The target is a TIR domain-containing protein from Microbacteriaceae, and the chain shown may be only one domain of it. TIR domains are best known as signaling modules in immunity.

Target sequence: MTKHIFLSFVEEDLALVRLFRGQAKNKKSALEFDDYSVKEPYNSTNATYIRSQISAKIRAASVTIVLIGDDTHKSEWVEWEIAKSVELGNKVIGVRLKAGVITPAALTNVRARVIGWDIDAIVLAIG

The binder is a nanobody, a single antibody domain that reaches its target mainly through three loops, CDR1, CDR2 and CDR3. Residue numbers simply count along each chain.

Starting nanobody: DVQLQASGGGSVQAGGSLRLSCVASQNVDDFFSMGWYRQVPGSQRERVALIIGQFTIYAGSVEGRFTISRDNAKNSIYLQMNNLKPEDSAVYYCRAGGLKPYWGQGTQVTVSS

Backbone model:
Amino acid sequence: MTKHIFLSFVEEDLALVRLFRGQAKNKKSALEFDDYSVKEPYNSTNATYIRSQISAKIRAASVTIVLIGDDTHKSEWVEWEIAKSVELGNKVIGVRLKAGVITPAALTNVRARVIGWDIDAIVLAIG
Amino acid sequence: DVQLQASGGGSVQAGGSLRLSCVASQNVDDFFSMGWYRQVPGSQRERVALIIGQFTIYAGSVEGRFTISRDNAKNSIYLQMNNLKPEDSAVYYCRAGGLKPYWGQGTQVTVSS
Repeated sequence: MTKHIFLSFVEEDLALVRLFRGQAKNKKSALEFDDYSVKEPYNSTNATYIRSQISAKIRAASVTIVLIGDDTHKSEWVEWEIAKSVELGNKVIGVRLKAGVITPAALTNVRARVIGWDIDAIVLAIG
Repeated sequence: DVQLQASGGGSVQAGGSLRLSCVASQNVDDFFSMGWYRQVPGSQRERVALIIGQFTIYAGSVEGRFTISRDNAKNSIYLQMNNLKPEDSAVYYCRAGGLKPYWGQGTQVTVSS
């Protein structure tokens, strides 16, 4: 069954995020990702607008994958995306983009699984 | 121009409680988030609690002991700190988040053994 994925990440990790998405497509996995423009609404100072736009993207997905780099734990936008994903009923997992990353508090608060960068393991983890 | 004023720090014995307040110069819902951070000399500020939309998020070290809350009528957020430990001693700062973050002045919390 194809799983539509909302990817939560920080702009600092965009190059690794592109590699992750490409690897998943090369393995012909059942993962379908949202587009790269998921962060465009954060260029606004209007909190209601940001929440409305990002909520719609999360609602269109069934799974949220948080891609964790060095700066991800500092991002209030990632933290909000995690909490909103849980509220809207998405499965939520974390994926470490590299060794030694700090898990965002929102993932720990909801006891989400955090696993390494392995597409096959990720597909199994989201069911 | 955003101004944040934190208050309510002080000295308490371990096991005690304190309540910090942060008053903003505008409605706290105008910001993407509001939060409390703390800093011990020689270290970076660490996030303690975040209120963001309808959600609250806590550092693991304070979960179950601290509660962040919001009162929009008073343009304020609060941090209720219970069962304080010496390792909670720090300067506490409130922060308004979003595209351009704003910081309040710190308030000292000192917890004695």

The site is mostly helical. Trp77, Trp80, Ala83, Ala105 and Ala106 of the target offer greasy surface, Glu76, Glu79 and Glu87 supply negative charge, and a loop around Thr45 forms one edge. In the starting model, the binder's Phe32, Ile52, Phe55 and Ile57 cover the greasy parts, while Arg47 and Arg95 form salt bridges with Glu79 and Glu76.

Every structure and every verdict here is computed, and no experiment stands behind them. Each step tests substitutions on the running best, meaning the most favored design so far.

## Step 1: F55L + G97R + L99I

What happens when CDR2 takes Leu55 while CDR3 takes Arg97 and Ile99?

Result: The trio is strongly disfavored by the calculation, and the start remains the running best. Phe55 had covered the target's Trp80, Ala83, Lys84 and Glu87, Leu99 had touched Asn43 and Thr45, and Gly97 had only grazed Glu76. The variant has no reliable predicted placement, so its new contacts are unknown. The old ones do not show which substitution matters.

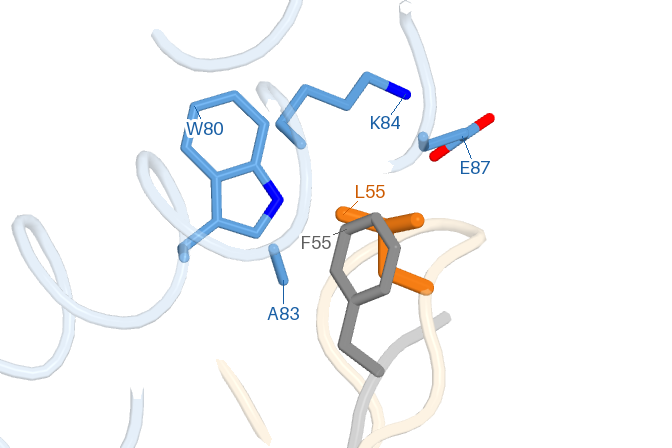
F55L beside the target's Trp80, Ala83, Lys84 and Glu87, with the old side chain gray, the new one orange and target residues blue. Only one of the repeated predictions is pictured each time, with dashes for its possible hydrogen bonds; some don't hold up in repeat predictions, and the text doesn't count them.

## Step 2: I57L + G97R

Can Leu57 in CDR2 work alongside Arg97 in CDR3?

Result: This pair is also strongly disfavored, leaving the running best unchanged. Ile57 had nestled against the target's Glu79, Ala105 and Ala106, but the variant's own pose is too uncertain to read. Leucine is as greasy as isoleucine, and arginine's positive charge should suit nearby Glu76, so the contacts do not explain the verdict.

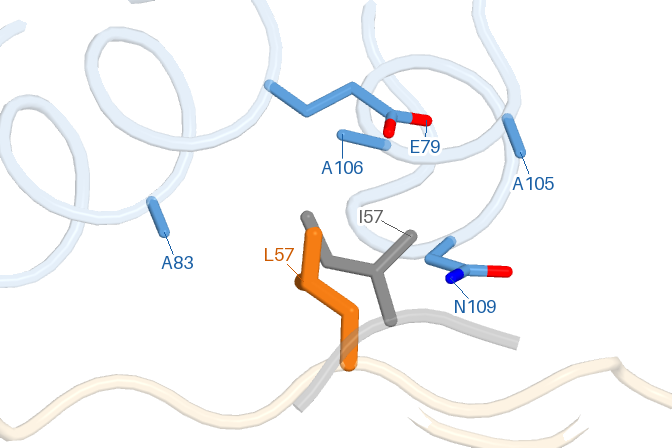
I57L beside the target's Glu79, Ala83, Ala105, Ala106 and Asn109.

## Step 3: S33P + I52P + Y58F

How does the binder take a proline in CDR1, another in CDR2, and Phe58 in place of tyrosine?

Result: The calculation strongly disfavors the combination, and the running best stands. Ser33 had hydrogen-bonded to the target's Glu76, Ile52 had sat on Glu76 and Trp80, and Tyr58 had merely brushed Ala105 and Asn109. No trustworthy pose replaces these contacts. Proline restricts the backbone, which may disturb both loops, though the step cannot separate the three changes.

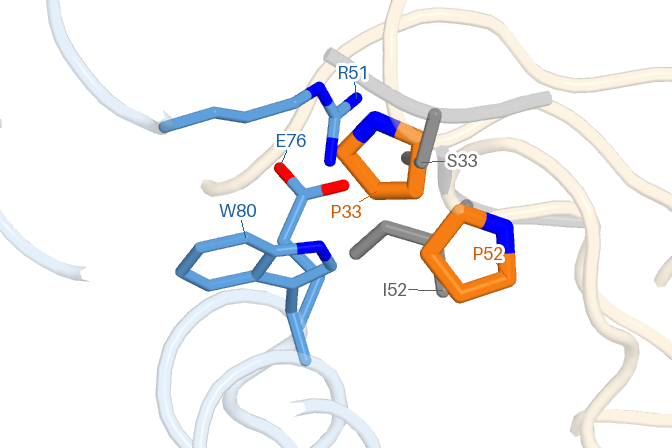
S33P and I52P laid onto the earlier design's pose, near the target's Arg51, Glu76 and Trp80.

## Step 4: S33H + I52L + L99W

What do larger side chains at 33 and 99 do, with Leu52 between them in sequence?

Result: Strongly disfavored again, so nothing is carried forward. The starting residues had met the target's Glu76 through Ser33, Glu76 and Trp80 through Ile52, and Asn43 and Thr45 through Leu99. The model cannot place the variant dependably. Extra bulk from histidine and tryptophan may crowd the interface, but that is only an inference about the group.

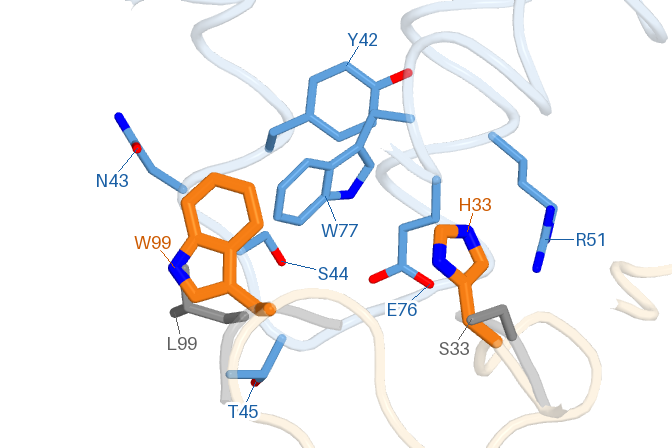
S33H and L99W laid onto the earlier design's pose, near the target's Tyr42, Asn43, Ser44, Thr45, Arg51, Glu76 and Trp77.

## Step 5: I52V + F55D

Can CDR2 trade Ile52 for a slightly smaller valine and Phe55 for an acid?

Result: The pair is strongly disfavored by the calculation, and the running best holds. Ile52 had covered the target's Glu76 and Trp80, while Phe55 had rested on Trp80, Ala83, Lys84 and Glu87. The variant gives no dependable contacts. A likely factor is Asp55, which puts negative charge where a greasy ring had been, close to the acidic Glu87.

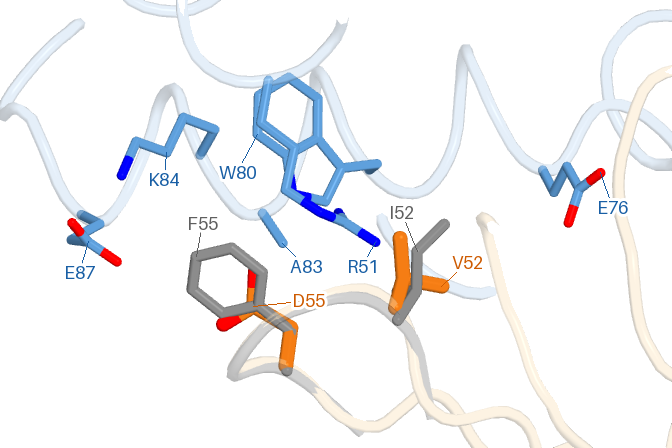
I52V and F55D laid onto the earlier design's pose, near the target's Arg51, Glu76, Trp80, Ala83, Lys84 and Glu87.

## Step 6: D30L + G98Q

What follows from a greasy Leu30 in CDR1 and a long polar Gln98 in CDR3?

Result: Both together are strongly disfavored, with no change to the running best. Asp30 had made only slight contact with the target's Thr45 and Ala47, whereas Gly98 had used its backbone to hydrogen-bond to Glu76. The new pose is unreliable. Glycine has no side chain, so glutamine's added bulk may disturb that close approach.

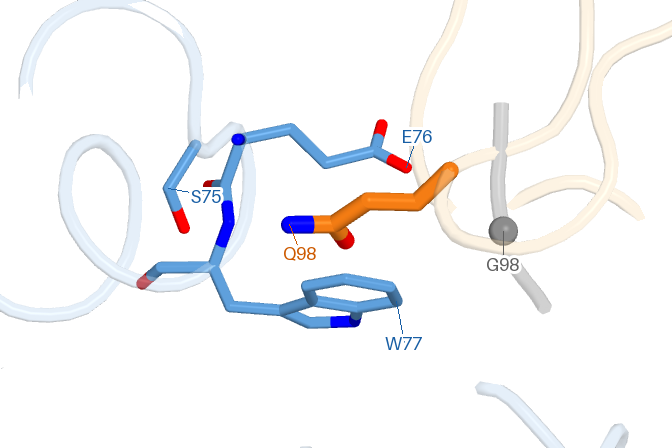
G98Q laid onto the earlier design's pose, near the target's Ser75, Glu76 and Trp77.

## Step 7: S33T + G53Y + G97L

Does the binder accept Thr33 in CDR1, Tyr53 in CDR2 and Leu97 in CDR3?

Result: The calculation strongly disfavors this set, and the running best is kept. Ser33 had hydrogen-bonded to the target's Glu76, while Gly53 and Gly97 had lightly touched Arg51 and Glu76. No confident arrangement emerges for the new residues. Threonine keeps serine's hydroxyl, so lost polarity is not an obvious cause, and the contacts leave the result unexplained.

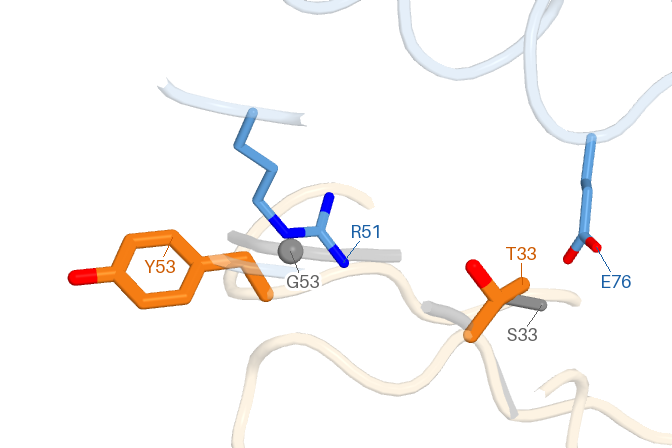
S33T and G53Y laid onto the earlier design's pose, near the target's Arg51 and Glu76.

## Step 8: Q54I + G98A

How does a greasy Ile54 in CDR2 fare alongside a small Ala98 in CDR3?

Result: Strongly disfavored, so the running best is still the start. Gln54 had no steady target contact, but Gly98 had a backbone hydrogen bond to the target's Glu76. The variant's placement is unclear. Alanine allows the backbone less freedom than glycine, which may matter here, although Ile54 cannot be ruled out as a contributor.

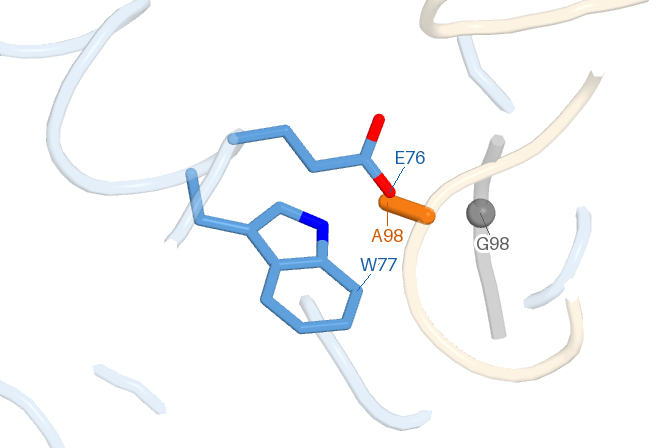
G98A laid onto the earlier design's pose, near the target's Glu76 and Trp77.

## Step 9: S33A + F55L

What if CDR1 loses a hydroxyl through Ala33 while CDR2 exchanges Phe55 for leucine?

Result: The pair is strongly disfavored, and the running best does not move. Ser33 had hydrogen-bonded to the target's Glu76, and Phe55 had spanned Trp80, Ala83, Lys84 and Glu87. With no reliable new pose, it is unclear which of these contacts survive, and the step does not isolate either substitution.

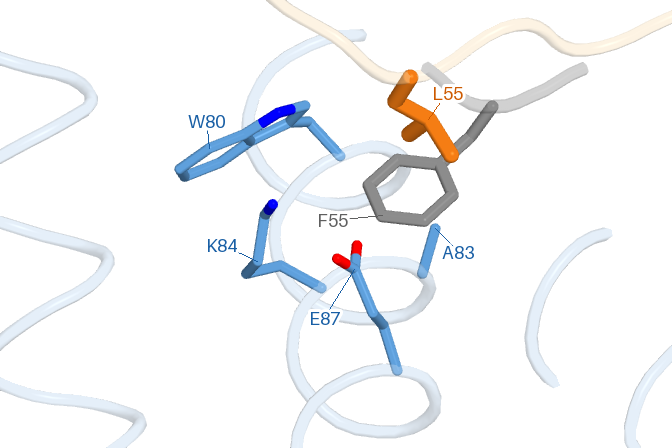
F55L beside the target's Trp80, Ala83, Lys84 and Glu87.

## Step 10: F55L + L99E

Can Leu55 in CDR2 be combined with an acidic Glu99 in CDR3?

Result: This variant is plainly disfavored, though less severely than those before it, and the running best remains. Phe55 had lain on the target's Trp80, Ala83, Lys84 and Glu87, and Leu99 on Asn43 and Thr45. The replacements have no settled contacts. Glutamate swaps a greasy side chain for a charged one, a plausible but unproven part of the cost.

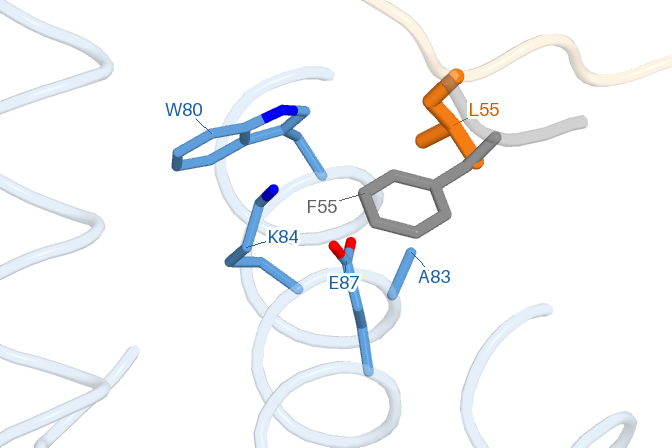
F55L beside the target's Trp80, Ala83, Lys84 and Glu87.

## Step 11: L50W + F55G + G98Q

What happens with Trp50 and Gly55 in CDR2 and Gln98 in CDR3?

Result: The trio is strongly disfavored by the calculation, and the running best stands. Leu50 had just reached the target's Glu76, Phe55 had covered Trp80, Ala83, Lys84 and Glu87, and Gly98 had bonded to Glu76 through its backbone. The model offers no firm replacement. Gly55 removes a whole greasy side chain, which may contribute, but three changes are mixed here.

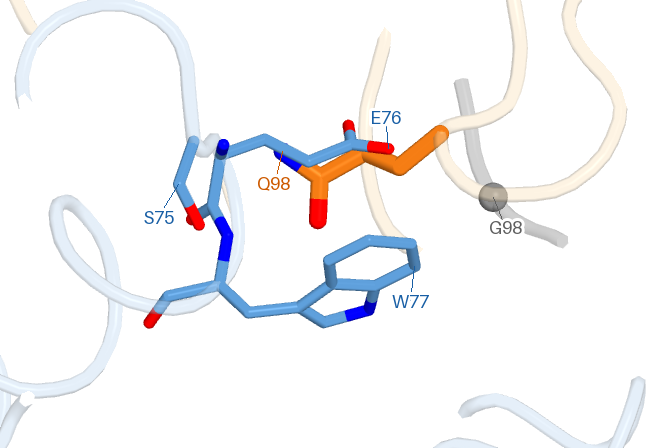
G98Q laid onto the earlier design's pose, near the target's Ser75, Glu76 and Trp77.

## Step 12: S33A + G98A

Can alanine serve at both 33 in CDR1 and 98 in CDR3?

Result: Strongly disfavored, with nothing carried forward. Both original residues had hydrogen-bonded to the target's Glu76, Gly98 through its backbone. The variant's pose is too uncertain to show whether either bond persists. Alanine lacks serine's hydroxyl, so the Ser33 bond cannot be kept in its original form, but this pair does not reveal how much that costs.

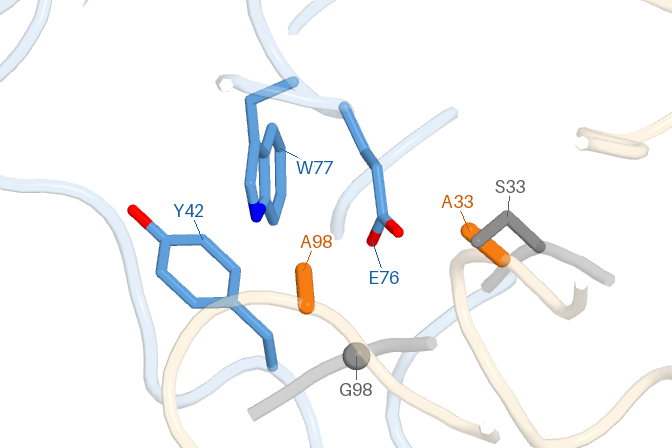
S33A and G98A beside the target's Tyr42, Glu76 and Trp77.

## Step 13: S33Y + L50I

How does a large Tyr33 in CDR1 combine with Ile50 in CDR2?

Result: The calculation strongly disfavors the two together, and the start is still the running best. Ser33 had hydrogen-bonded to the target's Glu76, which Leu50 had barely reached. No dependable pose shows what follows. Tyrosine is much larger than serine and may not fit the same space, while Ile50 is a milder change whose effect is not isolated.

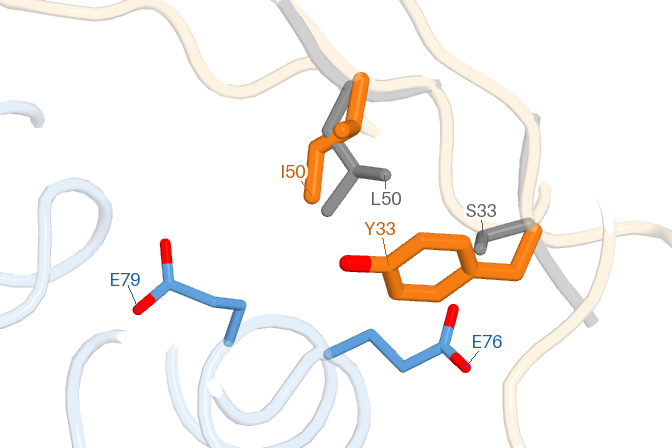
S33Y and L50I laid onto the earlier design's pose, near the target's Glu76 and Glu79.

## Step 14: S33A + G97R

What if Ala33 in CDR1 is paired with a positively charged Arg97 in CDR3?

Result: This pair is favored by the calculation and becomes the running best. Ala33 now only skims the target's Glu76, where Ser33 had hydrogen-bonded, while Arg97 lies firmly against that same glutamate. Opposite charges plausibly help. The whole pose also shifts: Ile52 reaches Ala83 and Phe55 reaches Ala106, while Arg47 loses packing against Glu79. The gain therefore belongs to the pair and its new pose.

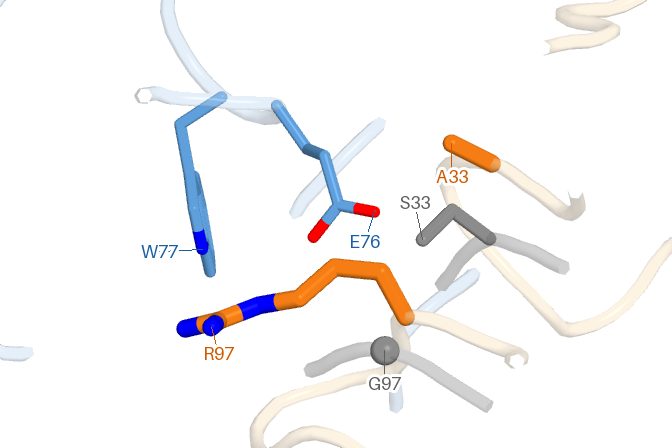
S33A and G97R beside the target's Glu76 and Trp77.

## Step 15: D30E + R97T

Starting from that new design, can Glu30 in CDR1 and a neutral Thr97 in CDR3 take over?

Result: The substitutions are plainly disfavored, so Asp30 and Arg97 stay. Glu30 keeps the backbone hydrogen bond to the target's Arg51, and Thr97 still contacts Glu76, even hydrogen-bonding to it. What Thr97 lacks is arginine's positive charge beside that acid, a likely but not isolated reason for the drop.

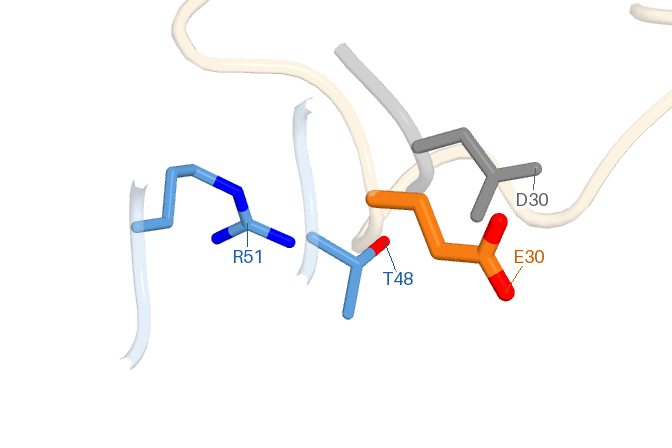
D30E beside the target's Thr48 and Arg51.

## Step 16: Q54I + I57L + L99I

How do three greasy side chains, Ile54 and Leu57 in CDR2 and Ile99 in CDR3, perform together?

Result: The trio is favored, and all three join the running best. Gln54 had no steady contact, but Ile54 lies against the target's Glu87. Leu57 keeps Ala106 and adds Asn109, while Ile99 keeps Thr45 and Ile50, giving up Trp77 for Ala47. Arg97 also gains a salt bridge with Glu76. Extra greasy contact may help, but the credit is shared.

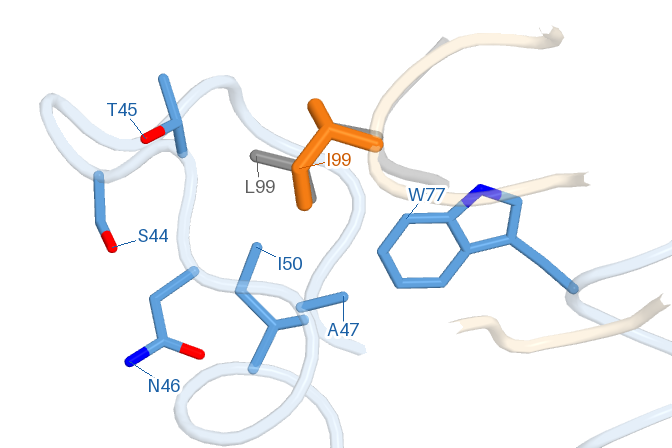
L99I beside the target's Ser44, Thr45, Asn46, Ala47, Ile50 and Trp77.

## Step 17: V28L + F55L

With those changes in place, what do Leu28 in CDR1 and Leu55 in CDR2 do?

Result: The calculation favors the pair, which becomes the running best. Residue 28 has no steady target contact before or after. Leu55 keeps the target's Ala83, Ala106 and Val110 but gives up Ile82 and Val86, and neighboring Ile54 picks up Val86. Leucine remains greasy in a greasy patch, which fits the outcome without proving which substitution earns it.

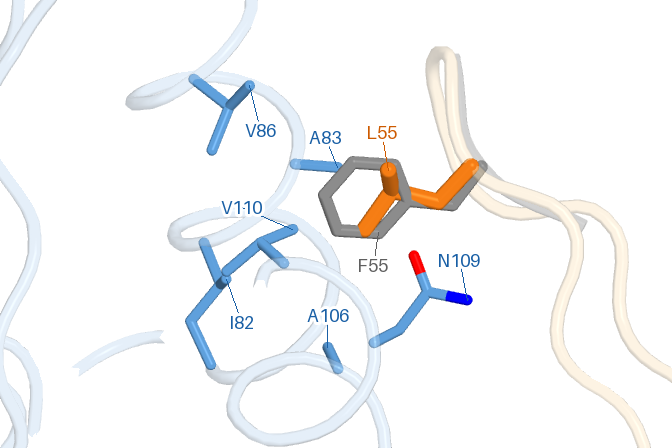
F55L beside the target's Ile82, Ala83, Val86, Ala106, Asn109 and Val110.

## Step 18: G53S + R95Q

Can Ser53 in CDR2 and an uncharged Gln95 in CDR3 improve on this design?

Result: Together they are strongly disfavored, and the running best is retained. Ser53 gains contact with the target's Ala83 and a hydrogen bond to Glu87, but Gln95 loses the salt bridge that Arg95 had made with Glu76 and finds no steady partner. Losing that charge pairing is the likelier cause, though the two changes are not tested apart.

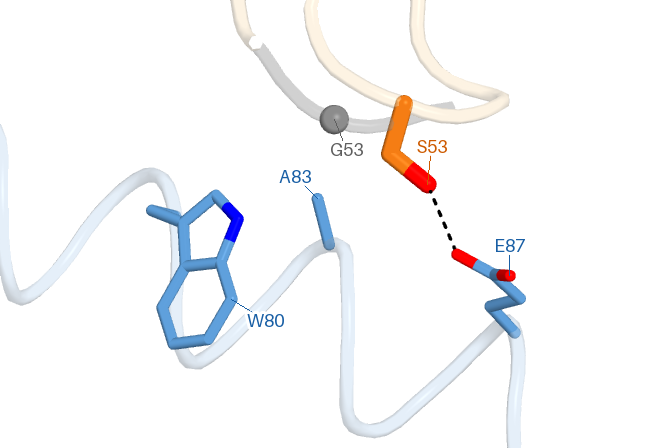
G53S beside the target's Trp80, Ala83 and Glu87.

## The overall best

The best design is the one from step 17, carrying V28L + S33A + Q54I + F55L + I57L + G97R + L99I. The calculation strongly favors it over the start, with a confident predicted interface.

Final nanobody: DVQLQASGGGSVQAGGSLRLSCVASQNLDDFFAMGWYRQVPGSQRERVALIIGILTLYAGSVEGRFTISRDNAKNSIYLQMNNLKPEDSAVYYCRARGIKPYWGQGTQVTVSS

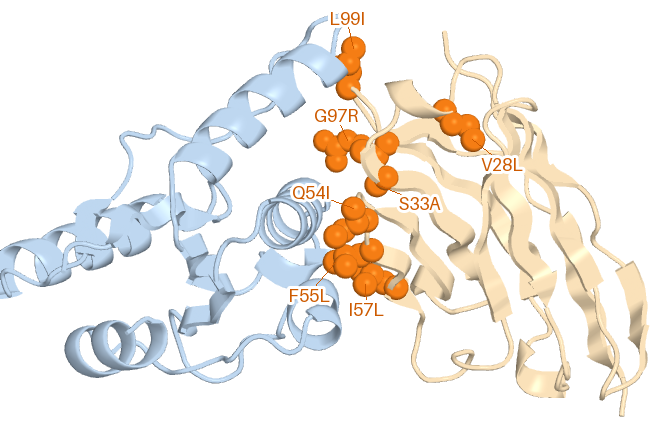
The whole final complex, with the target pale blue, the binder pale orange and the side chains that differ from the start as orange spheres.

## What this target wants from a binder

The predictions favor positive charge facing the target's acidic helix. In the final model, Arg95 and Arg97 pair with Glu76, and Arg47 pairs with Glu79. Replacing Arg95 with glutamine or Arg97 with threonine is disfavored, each time alongside another change.

They also favor a greasy CDR2. Ile52, Ile54, Leu55 and Leu57 spread over Trp80, Ala83, Val86, Ala106 and Val110, while Phe32 in CDR1 covers Trp77 and Trp80. At 52, proline, leucine and valine all appear in disfavored combinations. At 55, aspartate and glycine do too, and leucine is favored only after the pose has shifted. Position 99 does well with isoleucine in that later setting, while tryptophan and glutamate occur only in disfavored sets.

Small residues matter as well. Gly98 is best left alone, since every combination replacing it is disfavored. Ala33 succeeds only alongside Arg97, and the proline, histidine, threonine and tyrosine variants at 33 all fall in disfavored sets.

The broader lesson is context. F55L, I57L, S33A, Q54I, G97R and L99I each appear in both disfavored and favored combinations, so a substitution that fails in one setting may deserve another look once its neighbors or the pose change.